# Shaping a minibinder against a bacterial acetyltransferase

The target was the ribosomal protein bS18-alanine N-acetyltransferase from Actinomycetota, possibly just one domain of it. Its binding site combined a helical face, bearing several tryptophans, with a neighboring pocket of loops and strands.

Target sequence: MMAQQVRPMRWWDIESVMAIEEPIFGATAWSAGQFWGELARANRVYVVIDDDEGVAAYAGVLIRPPTGDIQTIAVAPRARRRGMAAAMLDHLLAMAESAGCREVLLEVRADSDDAIALYQSHGFEVIARRSGYYGPGLDALIMRHGGSSREK

The 63-residue starting binder had an N-terminal loop and two helices: MPPLRYDKEELPEYIEDNRRKLEGLREELRERLGEDFTEEEYRRGKERMKELSRRFIEEVLRQ

Computed backbone of the complex, before any changes:
């Protein structure tokens, strides 16, 4: 709350987002064009968090009720361990629920232990594994939040 | 470059949405710049976003 001010991603943020995206994702990084492609469409919500050095984190969700799909979440290495990923995830989950989604899905590299732990702590559970999704030997886990209205 | 979720069949919808979004950039930039807003800044930004849109379309078509 106090240090985590989530705001809409704007087209002028894309350059700063690319500076974070490319080192983190390498060969699987989105292009600047792909980020604009996401911002141009009405059924997405993209956000950033700033720190003293500028854009420090970003995330986005595709909202197509009854399902939302987290498209990306990333935090610059300099800004990790400050709860930014969690803050954005909470924001996007709330937006998806408000828009009528009963579930939110995501895909994550099976070897991304820290990301998987974050998602599990926010109520996501693994529902499938896709062999070679990101390339030879690079599996994805499909994770899901929601699916029952008993609790929320 | 994996999970690009854009189907070529959805490009017409993207093109329509992109046009509307590009027309809205003036107001977004005015909000950002306030008294420092100029038409030149808007046109320059719009042309950059048009370039990114062309690259995105090319990427989708290459899939």
């Amino acid at each position: 709350m106090m240090a985590q001010q989530v705001r809409p991603m704007r087209w002028w943020d894309i350059e700063s987002v690319m500076a974070i995206e490319e080192p983190i994702f390498g060969a699987t990084a989105w292009s600047a064009g792909q980020f604009w492609g996401e911002l141009a469409r009405a059924n997405r919500v993209y956000v950033v968090i700033d720190d003293d050095e500028g854009v420090a984190a970003y995330a986005g969700v595709l909202i197509r009720p009854p399902t939302g799909d987290i498209q990306t979440i990333a935090v610059a290495p300099r800004a990790r361990r400050r709860g930014m990923a969690a803050a954005m995830l909470d924001h996007l989950l709330a937006m998806a629920e408000s828009a009528g989604c009963r579930e939110v899905l995501l895909e994550v590299r099976a070897d991304s232990d820290d990301a998987i732990a974050l998602y599990q702590s926010h109520g996501f559970e693994v529902i499938a594994r896709r062999s070679g999704y990101y390339g030879p030997g690079l599996d994805a886990l499909i994770m899901r939040h929601g699916g029952s209205s008993r609790e929320k | 470059m994996p999970p690009l979720r854009y189907d070529k069949e959805e490009l017409p919808e993207y093109i329509e949405d992109n046009r509307r979004k590009l027309e809205g950039l003036r107001e977004e930039l005015r909000e950002r710049l306030g008294e420092d807003f100029t038409e030149e800044e808007y046109r320059r930004g719009k042309e950059r976003m048009k370039e990114l849109s062309r690259r995105f379309i090319e990427e989708v078509l290459r899939q």

All structures and outcomes here came from prediction, and none from measurement. Each trial applied one or more swaps to the parent, the best design up to that point.

## The first helix and the loop before it

Trial 1 put tryptophan in place of the binder's Lys21, which lay against the target's Trp36 and Ala40. The variant ranked far worse, and no reliable complex emerged. A bulky ring may not have fitted so close to the target's own tryptophan.

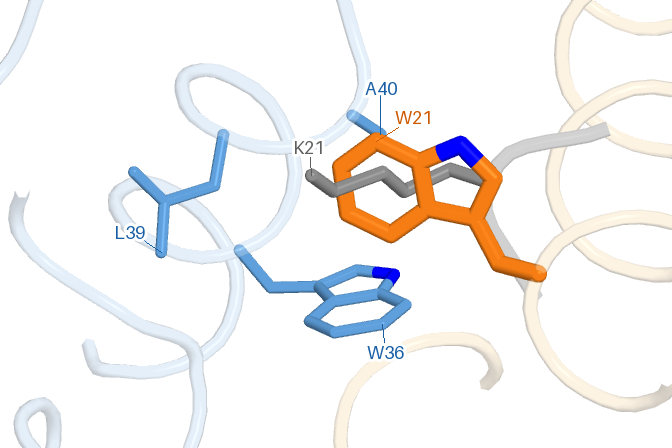
Tryptophan in place of Lys21 near target Trp36 and Ala40, with the old side chain gray, the new one orange and target residues blue. In every panel, a dashed line is a polar contact in that particular model; the text follows the consensus of the predictions, so the two can differ.

Trial 2 introduced phenylalanine in place of Pro2, alanine in place of Pro3, aspartate in place of Glu10 and tyrosine in place of Glu31. The old residues respectively touched the target's Thr28, touched Tyr133, paired with Arg64 and grazed Arg10. Computed binding fell steeply, leaving the pose uncertain. Losing two prolines may have loosened the loop, though no swap was tested alone.

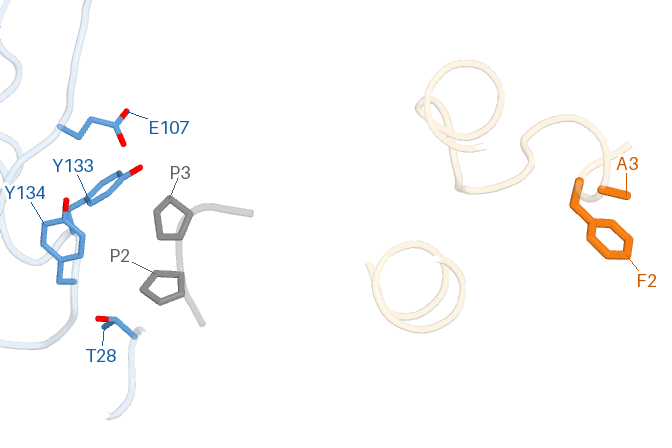
Phenylalanine and alanine in place of Pro2 and Pro3, overlaid on the parent's pose near target Thr28 and Tyr133.

Trial 3 placed asparagine at the binder's Arg5 and alanine at Asp17, which had formed salt bridges with the target's Glu107 and Arg41, respectively. The design ranked worse. Asn5 found no stable partner and Ala17 only brushed target Ala40, so the lost charge pairs were a plausible cause.

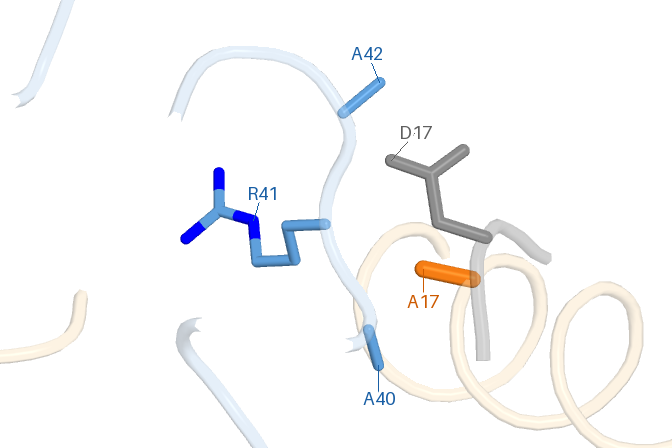
Alanine in place of Asp17 beside target Ala40 and Arg41.

## The helices over the tryptophan face

Trial 4 tried methionine in place of Leu52, a second-helix residue resting on the target's Ala32 and Trp36. The variant was predicted to bind much more weakly. Met52 still met Trp36 but traded Ala32 for target Ile14. Leucine's compact, branched shape probably fitted better than a flexible chain of similar hydrophobicity.

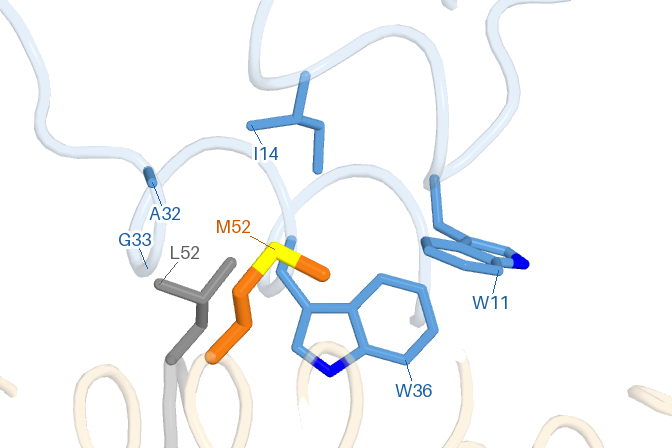
Methionine in place of Leu52 among target Ile14, Ala32 and Trp36.

Trial 5 combined glycine in place of the same leucine with serine in place of Asp17, the partner of target Arg41. It ranked far worse and gave no dependable pose. Glycine removes packing surface and destabilizes helices, while serine cannot form a salt bridge; either could have mattered.

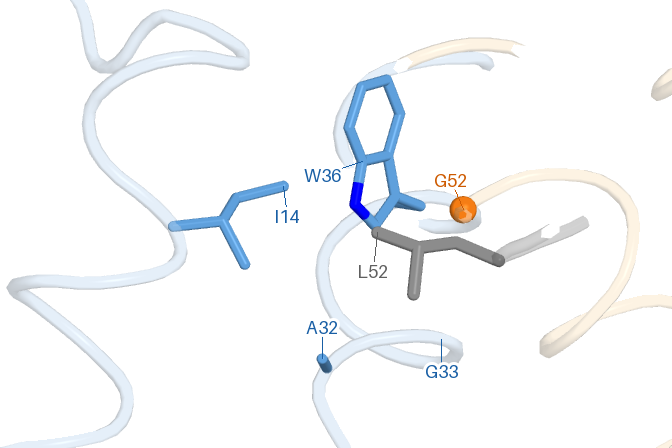
Glycine in place of Leu52 near target Ala32 and Trp36.

Trial 6 put histidine in place of the binder's Arg32, which leaned on the target's Trp12. Computed binding went up, and this became the parent. His32 kept that contact, while binder Leu29 lost touch with target Trp11. A compact ring may have suited the tryptophan, but the contacts alone did not explain the gain.

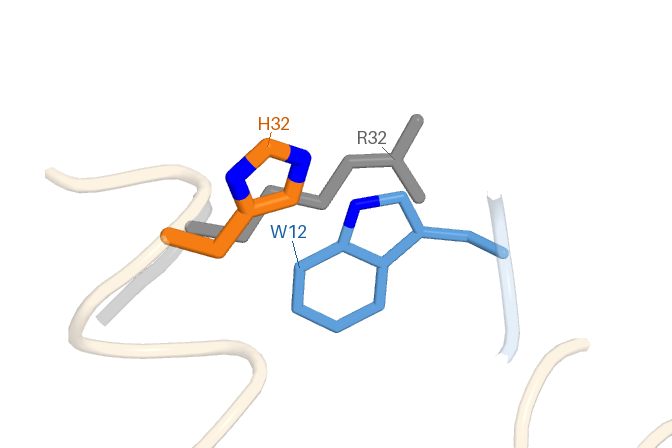
Histidine in place of Arg32 against target Trp12.

## The pocket and the edge of the helical face

Trial 7 used arginine in place of Met1 and aspartate in place of Glu35. The methionine had lain along target residues Ile70 to Ile73, its backbone bonded to Tyr134; the glutamate had no lasting contact. The design was predicted to bind more tightly, and both swaps were carried forward.

Arg1 formed a salt bridge with the target's Glu21, packed against Phe25 and Trp30, and hydrogen-bonded to Thr72 and the Thr28 backbone. Its own backbone bonded to target Glu107 and Tyr134. Asp35 stayed unengaged, making arginine the likelier contributor, although the pair was not separated.

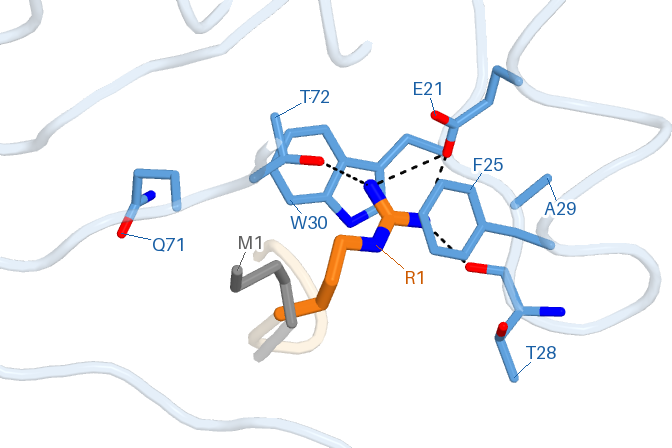
Arginine in place of Met1 among target Glu21, Phe25, Trp30 and Thr72.

Trial 8 brought leucine in place of Tyr6 and lysine in place of Glu28. The tyrosine had contacted the target's Gln34, Gly37 and Glu38; the glutamate had paired with target Arg10, hydrogen-bonded to Trp11 and touched Trp12. Computed binding dropped sharply. Leu6 touched only target Arg41, and Lys28 set a positive charge beside Arg10. Repulsion and lost hydrogen bonds may both have contributed.

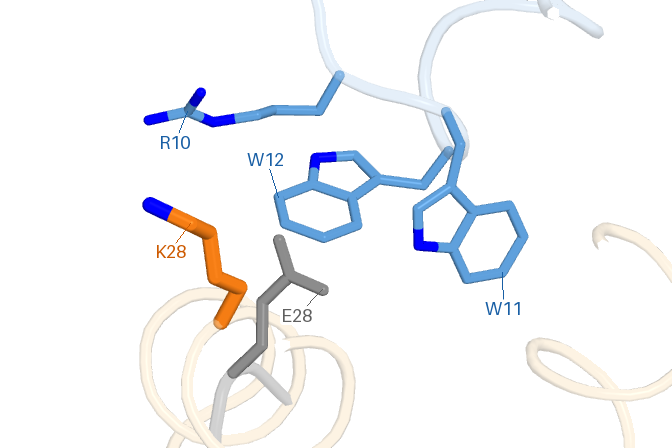
Lysine in place of Glu28 near target Arg10, Trp11 and Trp12.

Trial 9 tested tyrosine in place of Arg1, the partner of the target's Glu21. The variant ranked far worse. Tyr1 kept the backbone bonds, packed against target Phe25 and hydrogen-bonded to Tyr119, but the salt bridge and Trp30 contact disappeared. Together with the earlier methionine, this suggested that the pocket favored a long, positive side chain over hydrophobic filling.

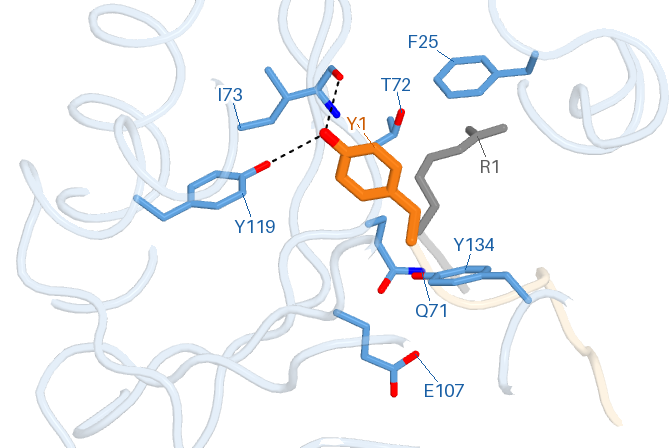
Tyrosine in place of Arg1 near target Phe25, Thr72 and Tyr119.

## Around the target's central helix

Trial 10 set tryptophan in place of Asp17, by then resting on the target's Ala40, and phenylalanine in place of Met49, which touched target Trp11 and Trp36. The design was predicted to bind more weakly. Trp17 reached Trp36 and Phe49 kept both neighbors, but binder Glu13 and Tyr14 lost target Arg41. The added bulk may have shifted the first helix.

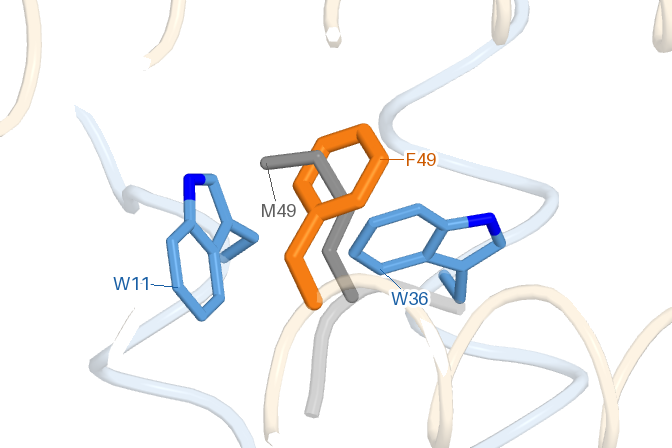
Phenylalanine in place of Met49 beside target Trp11 and Trp36.

Trial 11 introduced histidine in place of Pro2, tyrosine in place of Leu4, asparagine in place of Tyr6 and isoleucine in place of Arg48. The three loop residues had together covered the target's Trp30, Gln34, Gly37, Glu38 and Gln71, while Arg48 touched target Trp11. Computed binding went far down, with no trustworthy pose. A disrupted loop was plausible, but the cause could not be isolated.

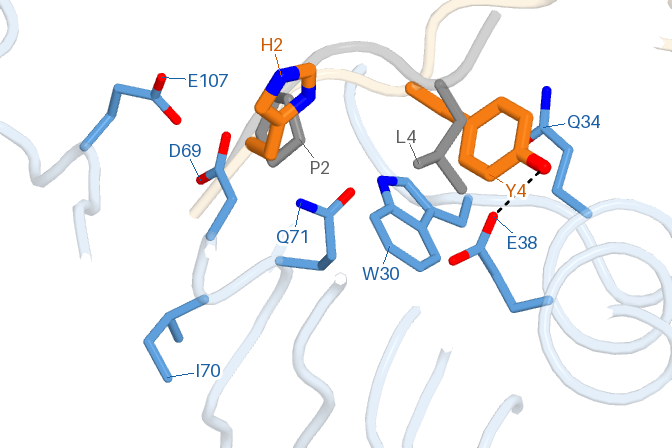
Tyrosine and histidine in place of Leu4 and Pro2 near target Trp30, Gln34 and Gln71.

Trial 12 paired arginine in place of Tyr6, which hydrogen-bonded to the target's Gln34 backbone and Glu38, with tryptophan in place of Tyr14, which covered target Gly37, Ala40 and Arg41. It ranked worse. Trp14 added contact with target Trp36 and a bond to the Gly37 backbone, while Arg6 held nothing steadily. The loop's loss may have outweighed the helix's gain.

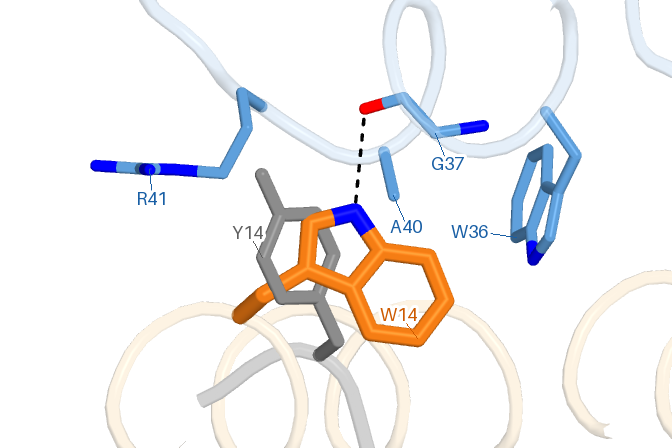
Tryptophan in place of Tyr14 over target Trp36, Gly37, Ala40 and Arg41.

## The second helix and its neighbors

Trial 13 put glutamine in place of the binder's Arg55, which skimmed the target's Ser31, Ala32 and Gly33. Computed binding went down. Gln55 gained a hydrogen bond to the Gly33 backbone, but binder Pro2 lost its bond to target Trp30, and binder Glu13 its salt bridge to target Arg41. These distant losses may have offset the local gain.

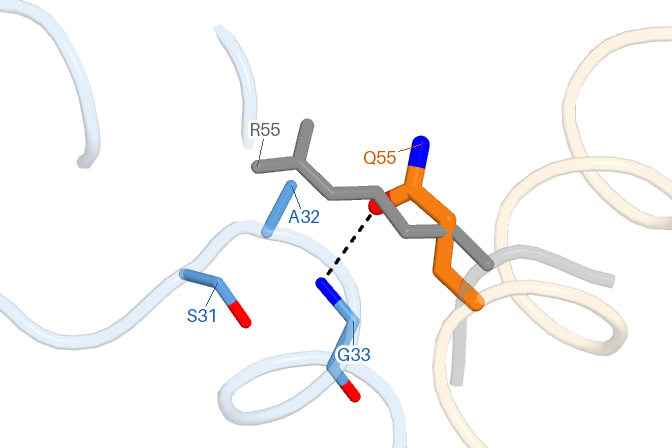
Glutamine in place of Arg55 beside target Ser31, Ala32 and Gly33.

Trial 14 used histidine in place of Pro2, glutamate in place of Leu52, valine in place of Phe56 and methionine in place of Glu59. Pro2 had touched the target's Trp30 and Gln71, Leu52 and Phe56 both lay on target Trp36, and Glu59 hydrogen-bonded to target Ser31. The variant ranked worse. His2 kept a backbone bond to Trp30, but neither Glu52 nor Val56 reached Trp36, and Met59 lost Ser31. Reduced hydrophobic packing was one likely cost.

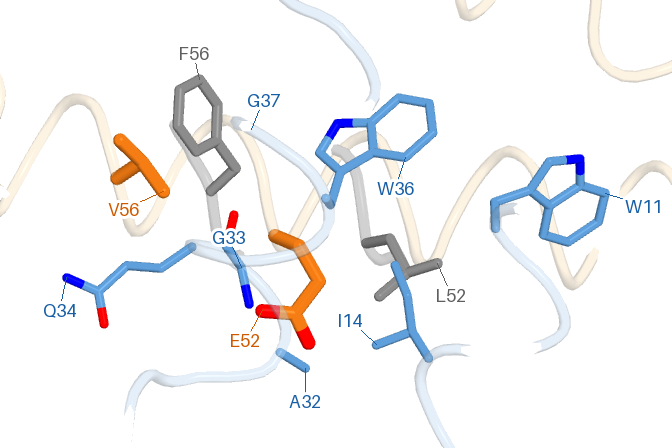
Glutamate and valine in place of Leu52 and Phe56 near target Gly33 and Trp36.

Trial 15 tried proline in place of Glu10, now paired with the target's Arg41, and lysine in place of Glu59, the partner of target Ser31. Predicted binding was far weaker, and the binder could not be placed with confidence. Losing either acidic partner, or constraining the loop with proline, could have been responsible.

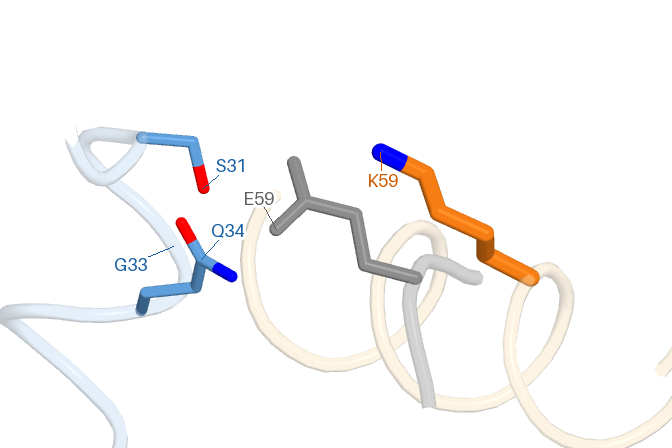
Lysine in place of Glu59 near target Ser31 and Gln34.

Trial 16 introduced isoleucine in place of Pro3, alanine in place of both Lys21 and Met49, and glutamine in place of Arg55. Pro3 had touched the target's Tyr133, Lys21 its Trp36, and Met49 its Trp11 and Trp36, while Arg55 skimmed target Ser31 to Gly33. The design ranked better, and all four swaps were kept.

Ile3 packed against target Tyr133 and Tyr134, and its backbone hydrogen-bonded to Tyr133; unlike proline, isoleucine has an amide hydrogen to donate. Both alanines retained their tryptophan contacts, perhaps letting the helices sit closer. Gln55 made only glancing contact and had ranked worse alone, so the gain probably lay among the other three.

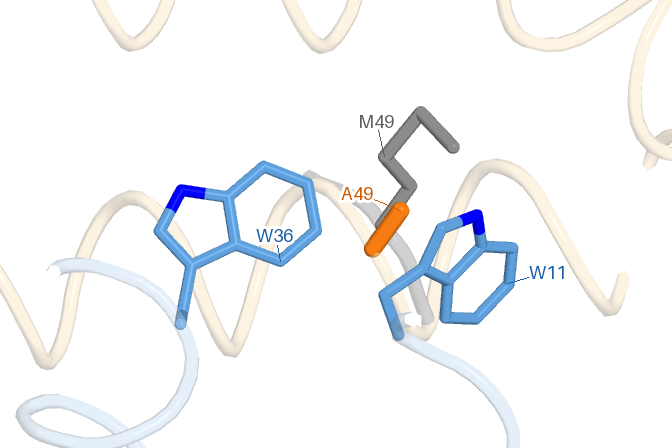
Alanine in place of Met49 beside target Trp11 and Trp36.

## What the target wanted

The design from trial 16 was the overall best, ranking far better than the start with a confidently predicted interface. It carried Arg1, Ile3, Ala21, His32, Asp35, Ala49 and Gln55.

Final sequence: RPILRYDKEELPEYIEDNRRALEGLREELREHLGDDFTEEEYRRGKERAKELSRQFIEEVLRQ

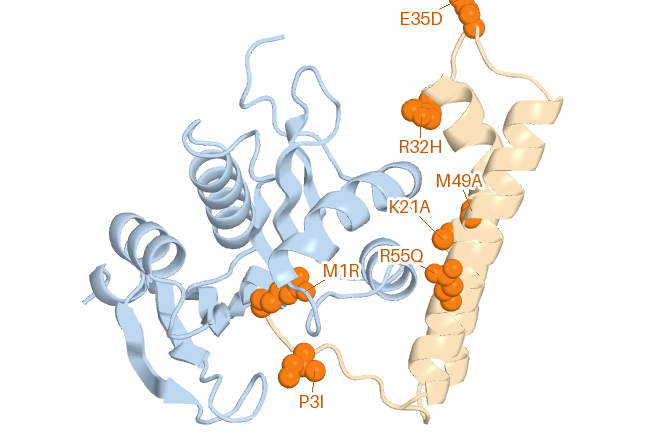
The final complex, with the target pale blue, the binder pale orange and side chains differing from the start as orange spheres.

In the pocket, the predictions favored arginine at binder position 1, reaching the target's Glu21 past Phe25 and Trp30. Behind it, Pro2, Ile3 and Leu4 supplied packing against target Trp30, Gln34, Tyr133 and Tyr134.

On the helical face, they favored leucine at binder position 52 against target Trp36, and histidine at 32 against target Trp12. With weaker evidence, from combined swaps, they favored Phe56, Tyr6, small residues at 21 and 49, and glutamates at 28 and 59 facing the target's Arg10 and Ser31.

The clearest things to avoid were tyrosine at binder position 1, tryptophan at 21 and methionine at 52. Positive charge beside target Arg10, extra bulk around Trp36 and removal of acidic residues near Arg41 also accompanied weaker predicted binding.